Reading a nanobody interface on the NUDIX protein YjhB

The target is the ADP-ribose pyrophosphatase YjhB from Bacillales, possibly a single domain of it: MNYIRHLRSMVGHEKVLMVVAGALVFNEKNQLLLQLRTDSESWGVPGGFMELDESVQDTARREVFEETGLILKEMELFGIYSGPQKHKVFGNGDQAAVVEICFSCQSYEGELVNENEESLSNRFFDLDDLPDYIFQDHQQVIDDVKNQRETPVVG

The starting binder is a nanobody: QVQLAESGGGLVQAGGSLRLSCAASGRTDNIFLMGWFRQAPGKERDFVAGILLRRDNTYYADSVKGRFTITRDNYKNTLYLQMDSLKPEDTAVYYCKGYLGGGDSIEFEDVWGQGTLVTVSS

A model of the two together, with the target as the first chain:
């Protein structure tokens, strides 16, 4: 039983804290990696939920590899995002307050997978030519990248 | 310290098969991902295949998809690369690489093996 299912077996639909970690991945042309999400048909930053006994950096590396095939090397903390706007209510009634840990990374190995079971497309975009449909939860972090906010951001 | 030791390389004719092994020793509990790379003469090291150790997710370079299979044996701390339908362009020194997680810094840590030569003759 994974962590989320185990937690829900104990607390039901109560609002719980969850940690998400992901990464802003840049190639040599300074283009940002975005992932087309099946659930919202919008482009977002690769990442996912932290598991028990994992560090946030390991979560980010694992989720990026699983979703894109890229193996992240050196990372820096870009920002931590939390607060009332990070509240989520899922279709089954489960509730979460999300703390999102976002890293930045310009050094990686592996080959980009354009599609897999979890992603319809993975692509690098110029920062001045981003796609129109950005995943709502990631709009703030992408804006902070474009505005060159001093890191680490506490948002 | 983690040490990686490759074996199983050799000379094989095109269309043949080889199985490479990478034995991990030392403090292996921090390795979260392992992979294979190869370096042909005069070229840079290229990614071949990778596997997440806790989830068994695998990924392959396009050039080897369908021909190579990465697996592991947690009990023996050994990573394998089964190479089938080998081609002369697969000729390279093959390196095993481990990626260490759980670091307390921005520093990235990985470990390379010494390499094993695979020669595929036409």
């Amino acid at each position: 039983m994974n962590y989320i299912r185990h937690l829900r077996s104990m607390v039901g639909h109560e609002k719980v804290l969850m940690v998400v970690a992901g990464a802003l991945v840049f190639n040599e042309k300074n283009q940002l990696l975005l992932q087309l999400r099946t659930d919202s048909e919008s482009w977002g930053v690769p990442g996912g939920f932290m598991e028990l006994d994992e560090s946030v950096q390991d979560t980010a590396r694992r989720e990026v590899f699983e979703e894109t095939g890229l193996i992240l090397k050196e990372m820096e903390l870009f920002g931590i995002y939390s607060g009332p706007q990070k509240h989520k209510v899922f279709g089954n009634g489960d509730q979460a307050a999300v703390v999102e840990i976002c890293f930045s990374c310009q050094s990686y190995e592996g080959e980009l997978v354009n599609e897999n079971e979890e992603s319809l497309s993975n692509r690098f975009f110029d920062l001045d030519d981003l796609p129109d449909y950005i995943f709502q939860d990631h709009q703030q972090v992408i804006d902070d990248v474009k505005n060159q906010r001093e890191t680490p951001v506490v948002g | 310290q983690v040490q990686l030791a490759e074996s199983g390389g050799g000379l094989v004719q095109a269309g043949g098969s080889l199985r490479l092994s990478c034995a991990a020793s030392g403090r292996t509990d921090n390795i979260f991902l392992m992979g294979w790379f190869r370096q042909a003469p005069g070229k840079e090291r290229d990614f071949v295949a990778g596997i997440l150790l806790r989830r068994d997710n695998t990924y392959y370079a396009d050039s080897v998809k369908g021909r190579f299979t990465i697996t592991r044996d947690n009990y023996k701390n050994t990573l394998y690369l089964q190479m089938d339908s080998l081609k002369p362009e697969d000729t390279a020194v093959y390196y095993c690489k481990g990626y260490l997680g759980g670091g307390d810094s921005i520093e990235f840590e990985d470990v390379w093996g010494q390499g094993t030569l695979v020669t595929v003759s036409s």

Residues are numbered sequentially along each chain, without an antibody numbering scheme. The site combines a helical stretch of the target, carrying Q57, D58, R61, R62, F65 and E66, with nearby loops that include E51, I71 to M75, and E109. The nanobody's CDR2 lies against target F65 and E66, while CDR3 reaches target D58, I71, K73 and E109.

All structures and binding effects here are computed, and however plausible they look, none has been measured. Each variant makes swaps in the binder and is compared with the baseline, the best design up to that point.

With Y59->W + G103->E, predicted affinity falls. In the baseline, Y59 of CDR2 rests on target F65, G69 and V113, and G103 of CDR3 only grazes target Q57. The variant has no reliable pose, so we cannot tell whether the larger ring or the added charge is responsible.

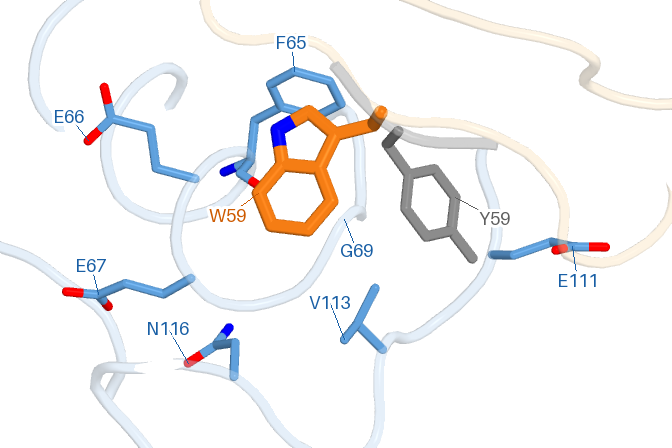
Y59->W near target F65, G69 and V113, with the old side chain gray, the new one orange and target residues blue. These views use one predicted model apiece and draw its polar contacts as dashes; the text counts only contacts that most of the models share.

Y99->W, in CDR3, also sends computed binding down. Tyrosine touches target I71 and hydrogen bonds to target E109. Tryptophan is bulkier and lacks the hydroxyl, which may suit this spot less well, though the model cannot place the variant with confidence.

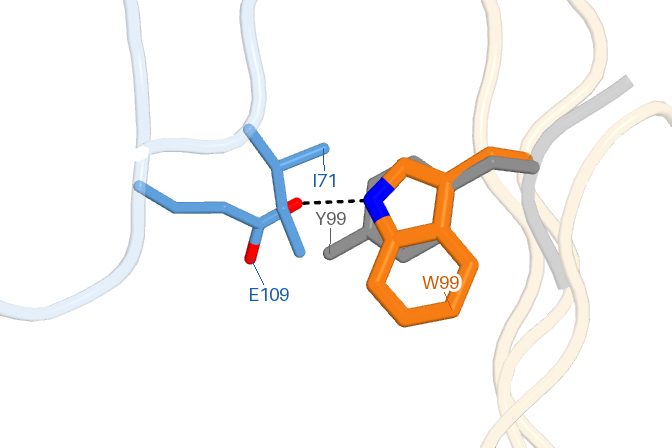
Y99->W beside target I71 and E109.

N57->V raises predicted affinity sharply and becomes the baseline. The CDR2 asparagine hardly reaches target F65 and E66, whereas valine sits against both. A compact side chain probably fits here better than the amide does.

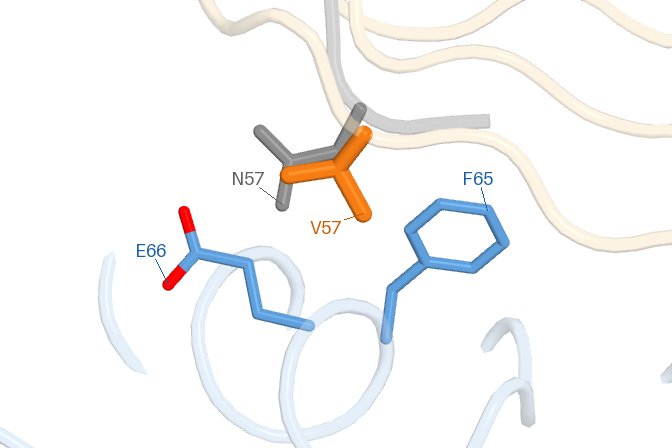
N57->V beside target F65 and E66.

For L52->N + K97->N + S105->Q + F108->D, computed binding goes far down, and no dependable pose emerges. The swaps remove a leucine lying on target R62, F65 and E66, a lysine paired with target E109, and a ring resting on target K73 and E74. Any of these losses could matter, as could enlarging the lightly engaged S105.

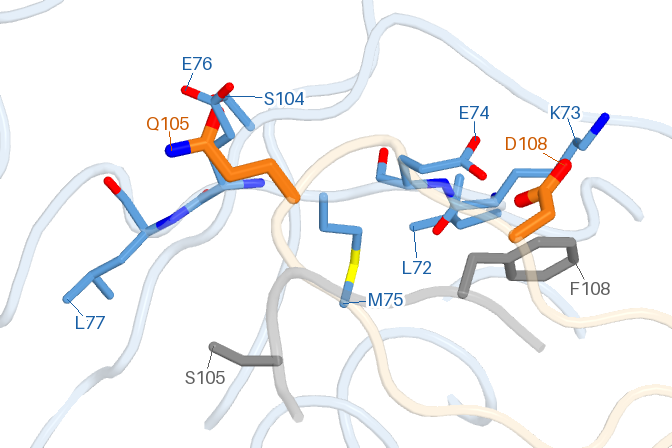
F108->D and S105->Q overlaid on the baseline pose, near target L72 to L77.

V57->S + G103->R + S105->P + F108->L brings a steep fall in predicted affinity. S57 hydrogen bonds to target E66 but leaves F65, and R103 loses the glycine's backbone hydrogen bond to target Q57. P105 remains at the fringe, while L108 trades target E74 for R61. New contacts, including a salt bridge from binder D110 to target K73, apparently do not compensate.

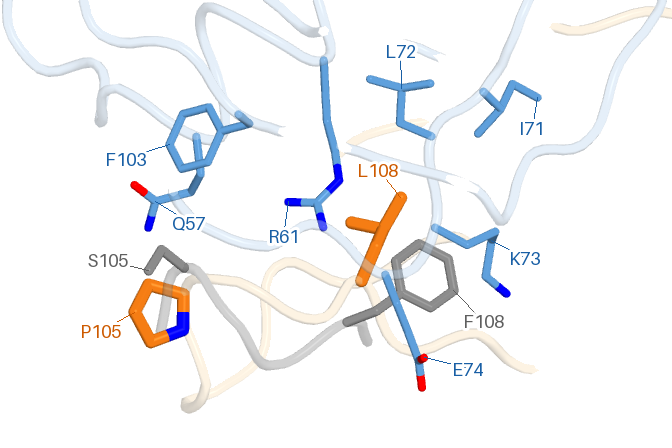
F108->L and S105->P with target Q57, R61, K73 and E74.

Computed binding goes up with G101->R + S105->P, and both CDR3 swaps are carried forward. R101 only brushes target D53 and D58. P105 now settles against target Q57, M75 and F103 and hydrogen bonds through its backbone to R61. Both it and binder I106 gain backbone bonds with target M75. Proline restricts backbone motion and may steady the loop, but the gain belongs to the pair.

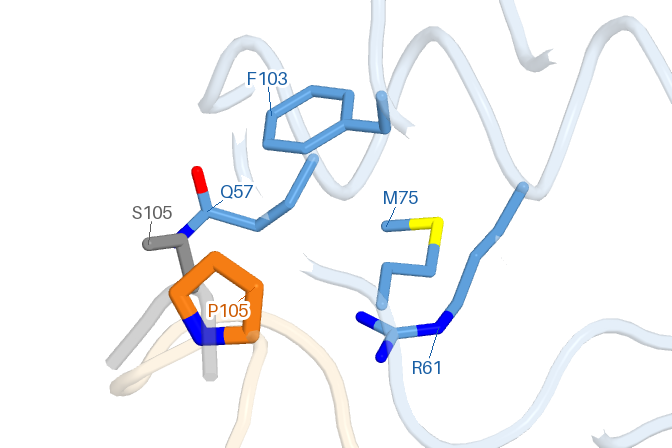
S105->P among target Q57, R61, M75 and F103.

F32->S + I51->L lowers predicted affinity. The CDR1 ring had covered target R61, and serine makes no lasting contact. Position 51 merely skims target F65 with either residue. Losing the ring is the likelier cause, since aromatic faces pack well on arginine, although neighboring contacts also shift.

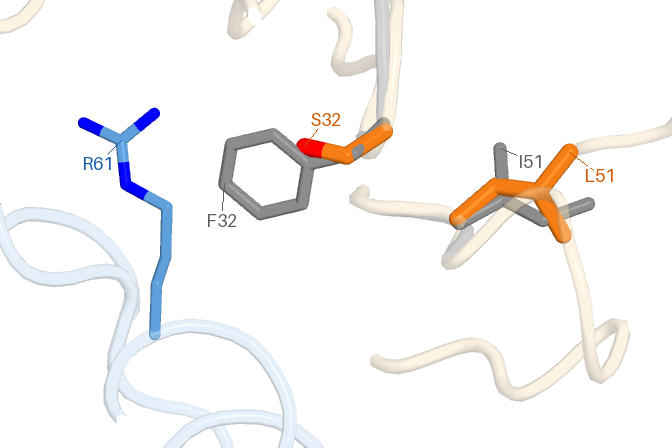
F32->S and I51->L, with target R61.

Under L33->V + Y59->R + K97->N + R101->N, computed binding drops a long way. V33 still meets target F65 and I71, and N101 touches target D58. However, R59 gives up the tyrosine's contact with target V113 and its hydrogen bond to N116, and N97 forfeits the salt bridge to target E109. These losses plausibly add up.

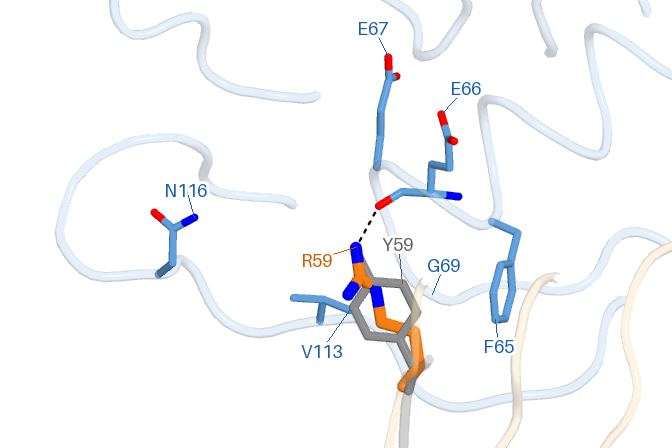
Y59->R near target F65, E66, V113 and N116.

R101->K leaves predicted affinity about level, so arginine stays. Both residues are positive and only graze target D58, suggesting that this position need not have arginine's particular shape.

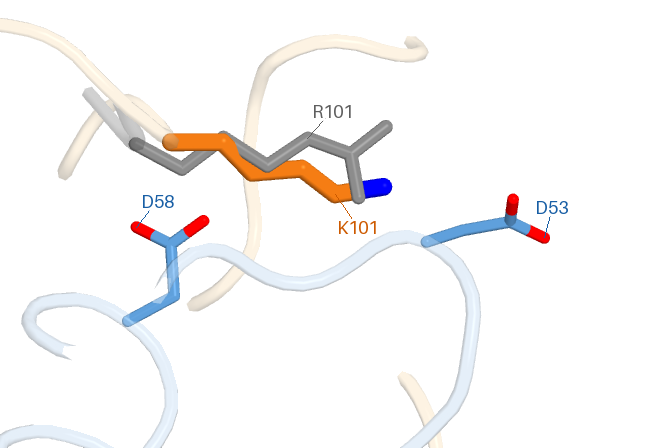
R101->K near target D53 and D58.

Predicted affinity plunges with L33->N + R55->I + I106->V + F108->G, and the pose becomes uncertain. Isoleucine cannot replace the salt bridges from R55 to target E51 and E66. The variant also puts a polar group where L33 met target F65 and I71, and removes the side chain at 108. Their separate costs are unknown.

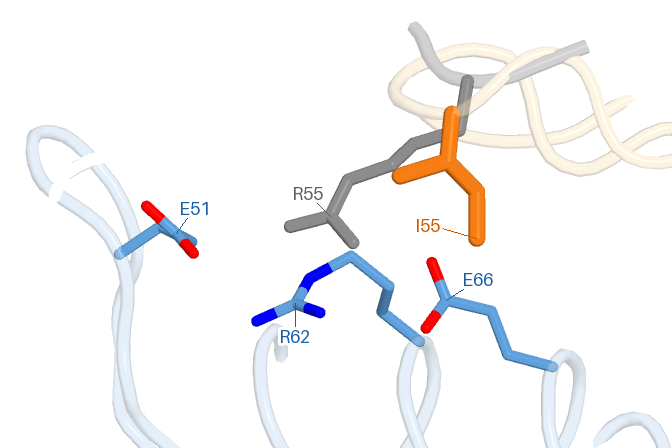
R55->I overlaid on the baseline pose, with target E51, R62 and E66.

Y99->W, tried on the present baseline, sends computed binding down heavily. This time tryptophan keeps both the contact with target I71 and a hydrogen bond to target E109. The contacts do not explain the loss, but tyrosine is now preferred in two backgrounds.

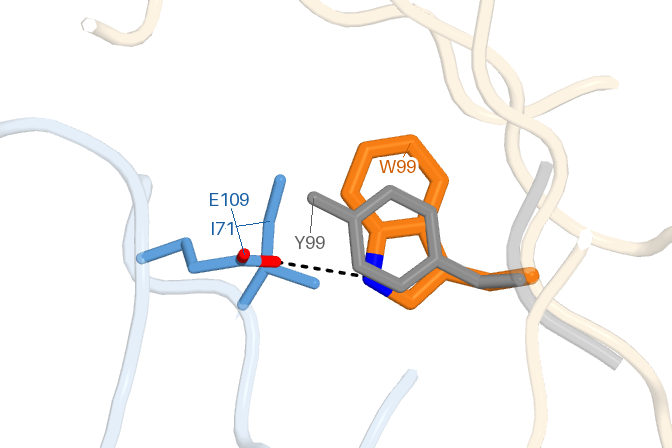
Y99->W with target I71 and E109.

With F32->V + L33->V + R55->Y + Y99->K, predicted affinity falls greatly. The nanobody adopts a different pose, with V33 on target L36 and L120, and K99 paired with target E118. Changing four interface residues together probably leaves too little to hold the original site.

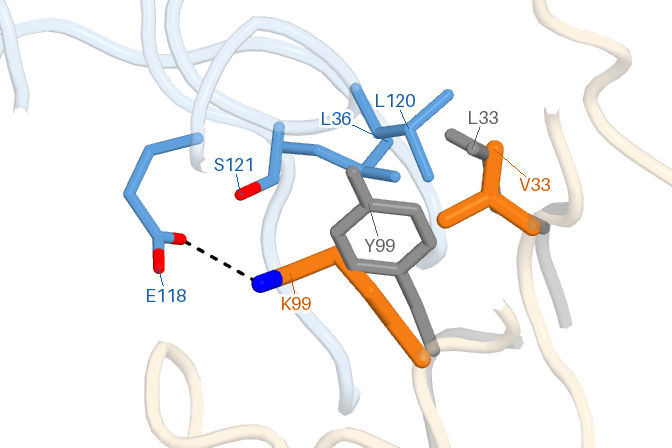
Y99->K and L33->V near target L36, E118, L120 and S121, with the old binder overlaid on the new pose.

Y59->W + Y99->P + I106->H + F108->D takes computed binding far down, with no trustworthy pose. Both tyrosines go, including Y59 with its hydrogen bonds to target N116 and the E66 backbone. D108 would also put a negative charge near target E74. No single swap can be blamed.

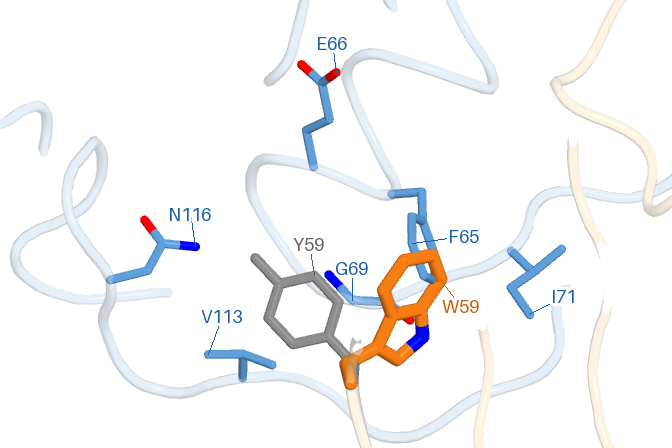
Y59->W overlaid on the baseline pose, near target F65, E66, V113 and N116.

A large fall in predicted affinity follows L33->A + R55->N + G102->A + F108->L. A33 no longer reaches target I71, and N55 replaces two salt bridges with a hydrogen bond to target E66. A102 keeps its backbone bond to target D58, while L108 shifts to target R61. Binder R54 takes over the pairing with target E66, but binder V57 loses its packing, suggesting a loosened CDR2.

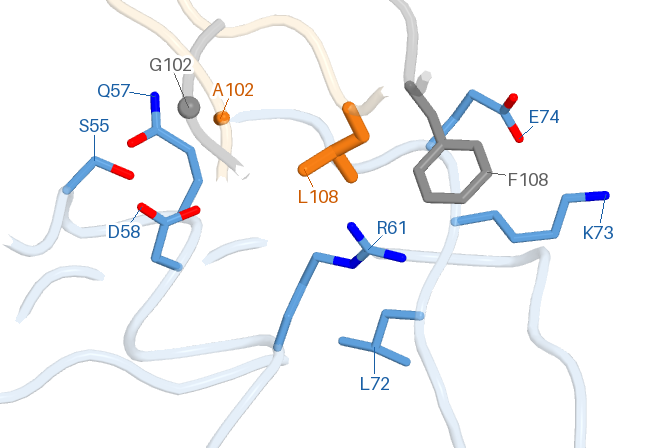
F108->L and G102->A with target D58, R61, K73 and E74.

T58->A + I106->N + E107->I + F108->L lifts computed binding and becomes the baseline. Position 58 makes no steady contact either way. N106 keeps the backbone bond with target M75 and adds hydrogen bonds to target Q57 and R61. I107 reaches target E74, and L108 lies on target R61 and K73, bonding backbone to backbone with K73. Although binder G103 and P105 each lose a hydrogen bond, CDR3 seems better seated overall. Leucine at 108 also appears in two poorer variants, so its value may depend on its neighbors.

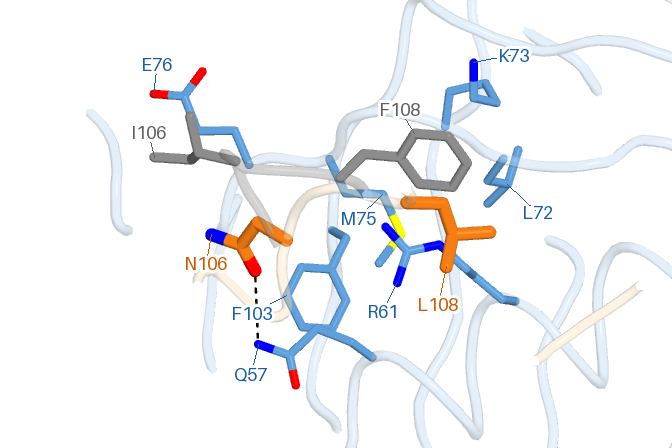
I106->N and F108->L with target Q57, R61, K73 and M75.

V57->S alone leaves predicted affinity essentially unchanged, and valine is kept. Serine gives up target F65 but hydrogen bonds to target E66, apparently an even trade. Valine's earlier advantage over asparagine may therefore reflect compactness more than hydrophobicity.

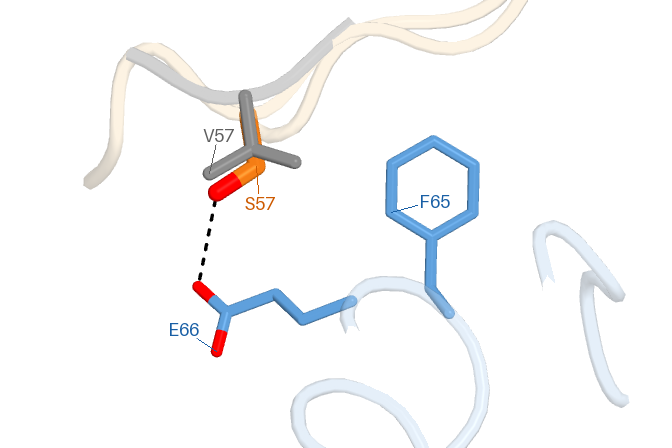
V57->S beside target F65 and E66.

Computed binding goes steeply down for L33->K + N106->S, which yields no reliable pose. Lysine would bring a charge onto the nonpolar patch of target F65 and I71, and serine may be too short to reach target Q57 as asparagine does. Either could contribute.

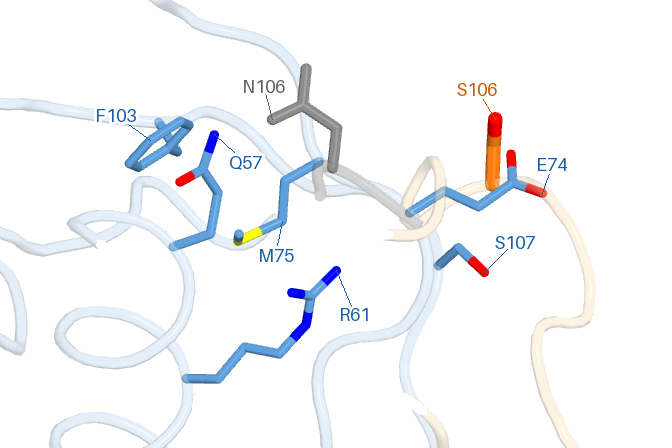
N106->S overlaid on the baseline pose, near target Q57, R61 and M75.

The best design overall carries N57->V + T58->A + G101->R + S105->P + I106->N + E107->I + F108->L. Its predicted affinity is far above that of the start, and its modelled interface is confident.

Its sequence is: QVQLAESGGGLVQAGGSLRLSCAASGRTDNIFLMGWFRQAPGKERDFVAGILLRRDVAYYADSVKGRFTITRDNYKNTLYLQMDSLKPEDTAVYYCKGYLRGGDPNILEDVWGQGTLVTVSS

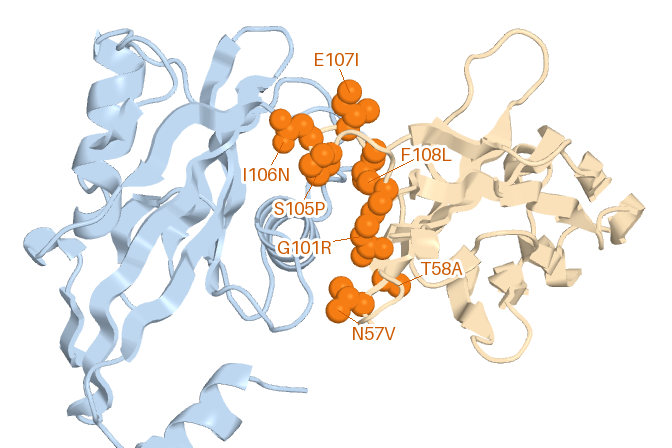
The final complex, with the target pale blue, the binder pale orange and side chains that differ from the start as orange spheres.

For this target, the predictions favor covering the patch around F65 and I71 with nonpolar and aromatic side chains, supplied by binder L33, L52, Y59 and Y99, and laying the ring of binder F32 over target R61. Binder position 57 suits a compact residue, either valine or serine. Positive side chains meet the target's acids: binder R55 pairs with E51 and E66, K97 with E109, and R101 with D58, though lysine served equally at 101 when tried. Binder P105, N106, I107 and L108 are favored as a set, fitting against target Q57, R61 and K73 to M75 through packing and hydrogen bonds, many from the backbone.

The clearest thing to avoid is tryptophan at binder position 99. The predictions also disfavor shrinking F32, making L33 smaller or polar, replacing Y59, removing the charges at 55 and 97, and putting aspartate or glycine at 108. Those warnings are less certain, because each comes from variants with more than one swap.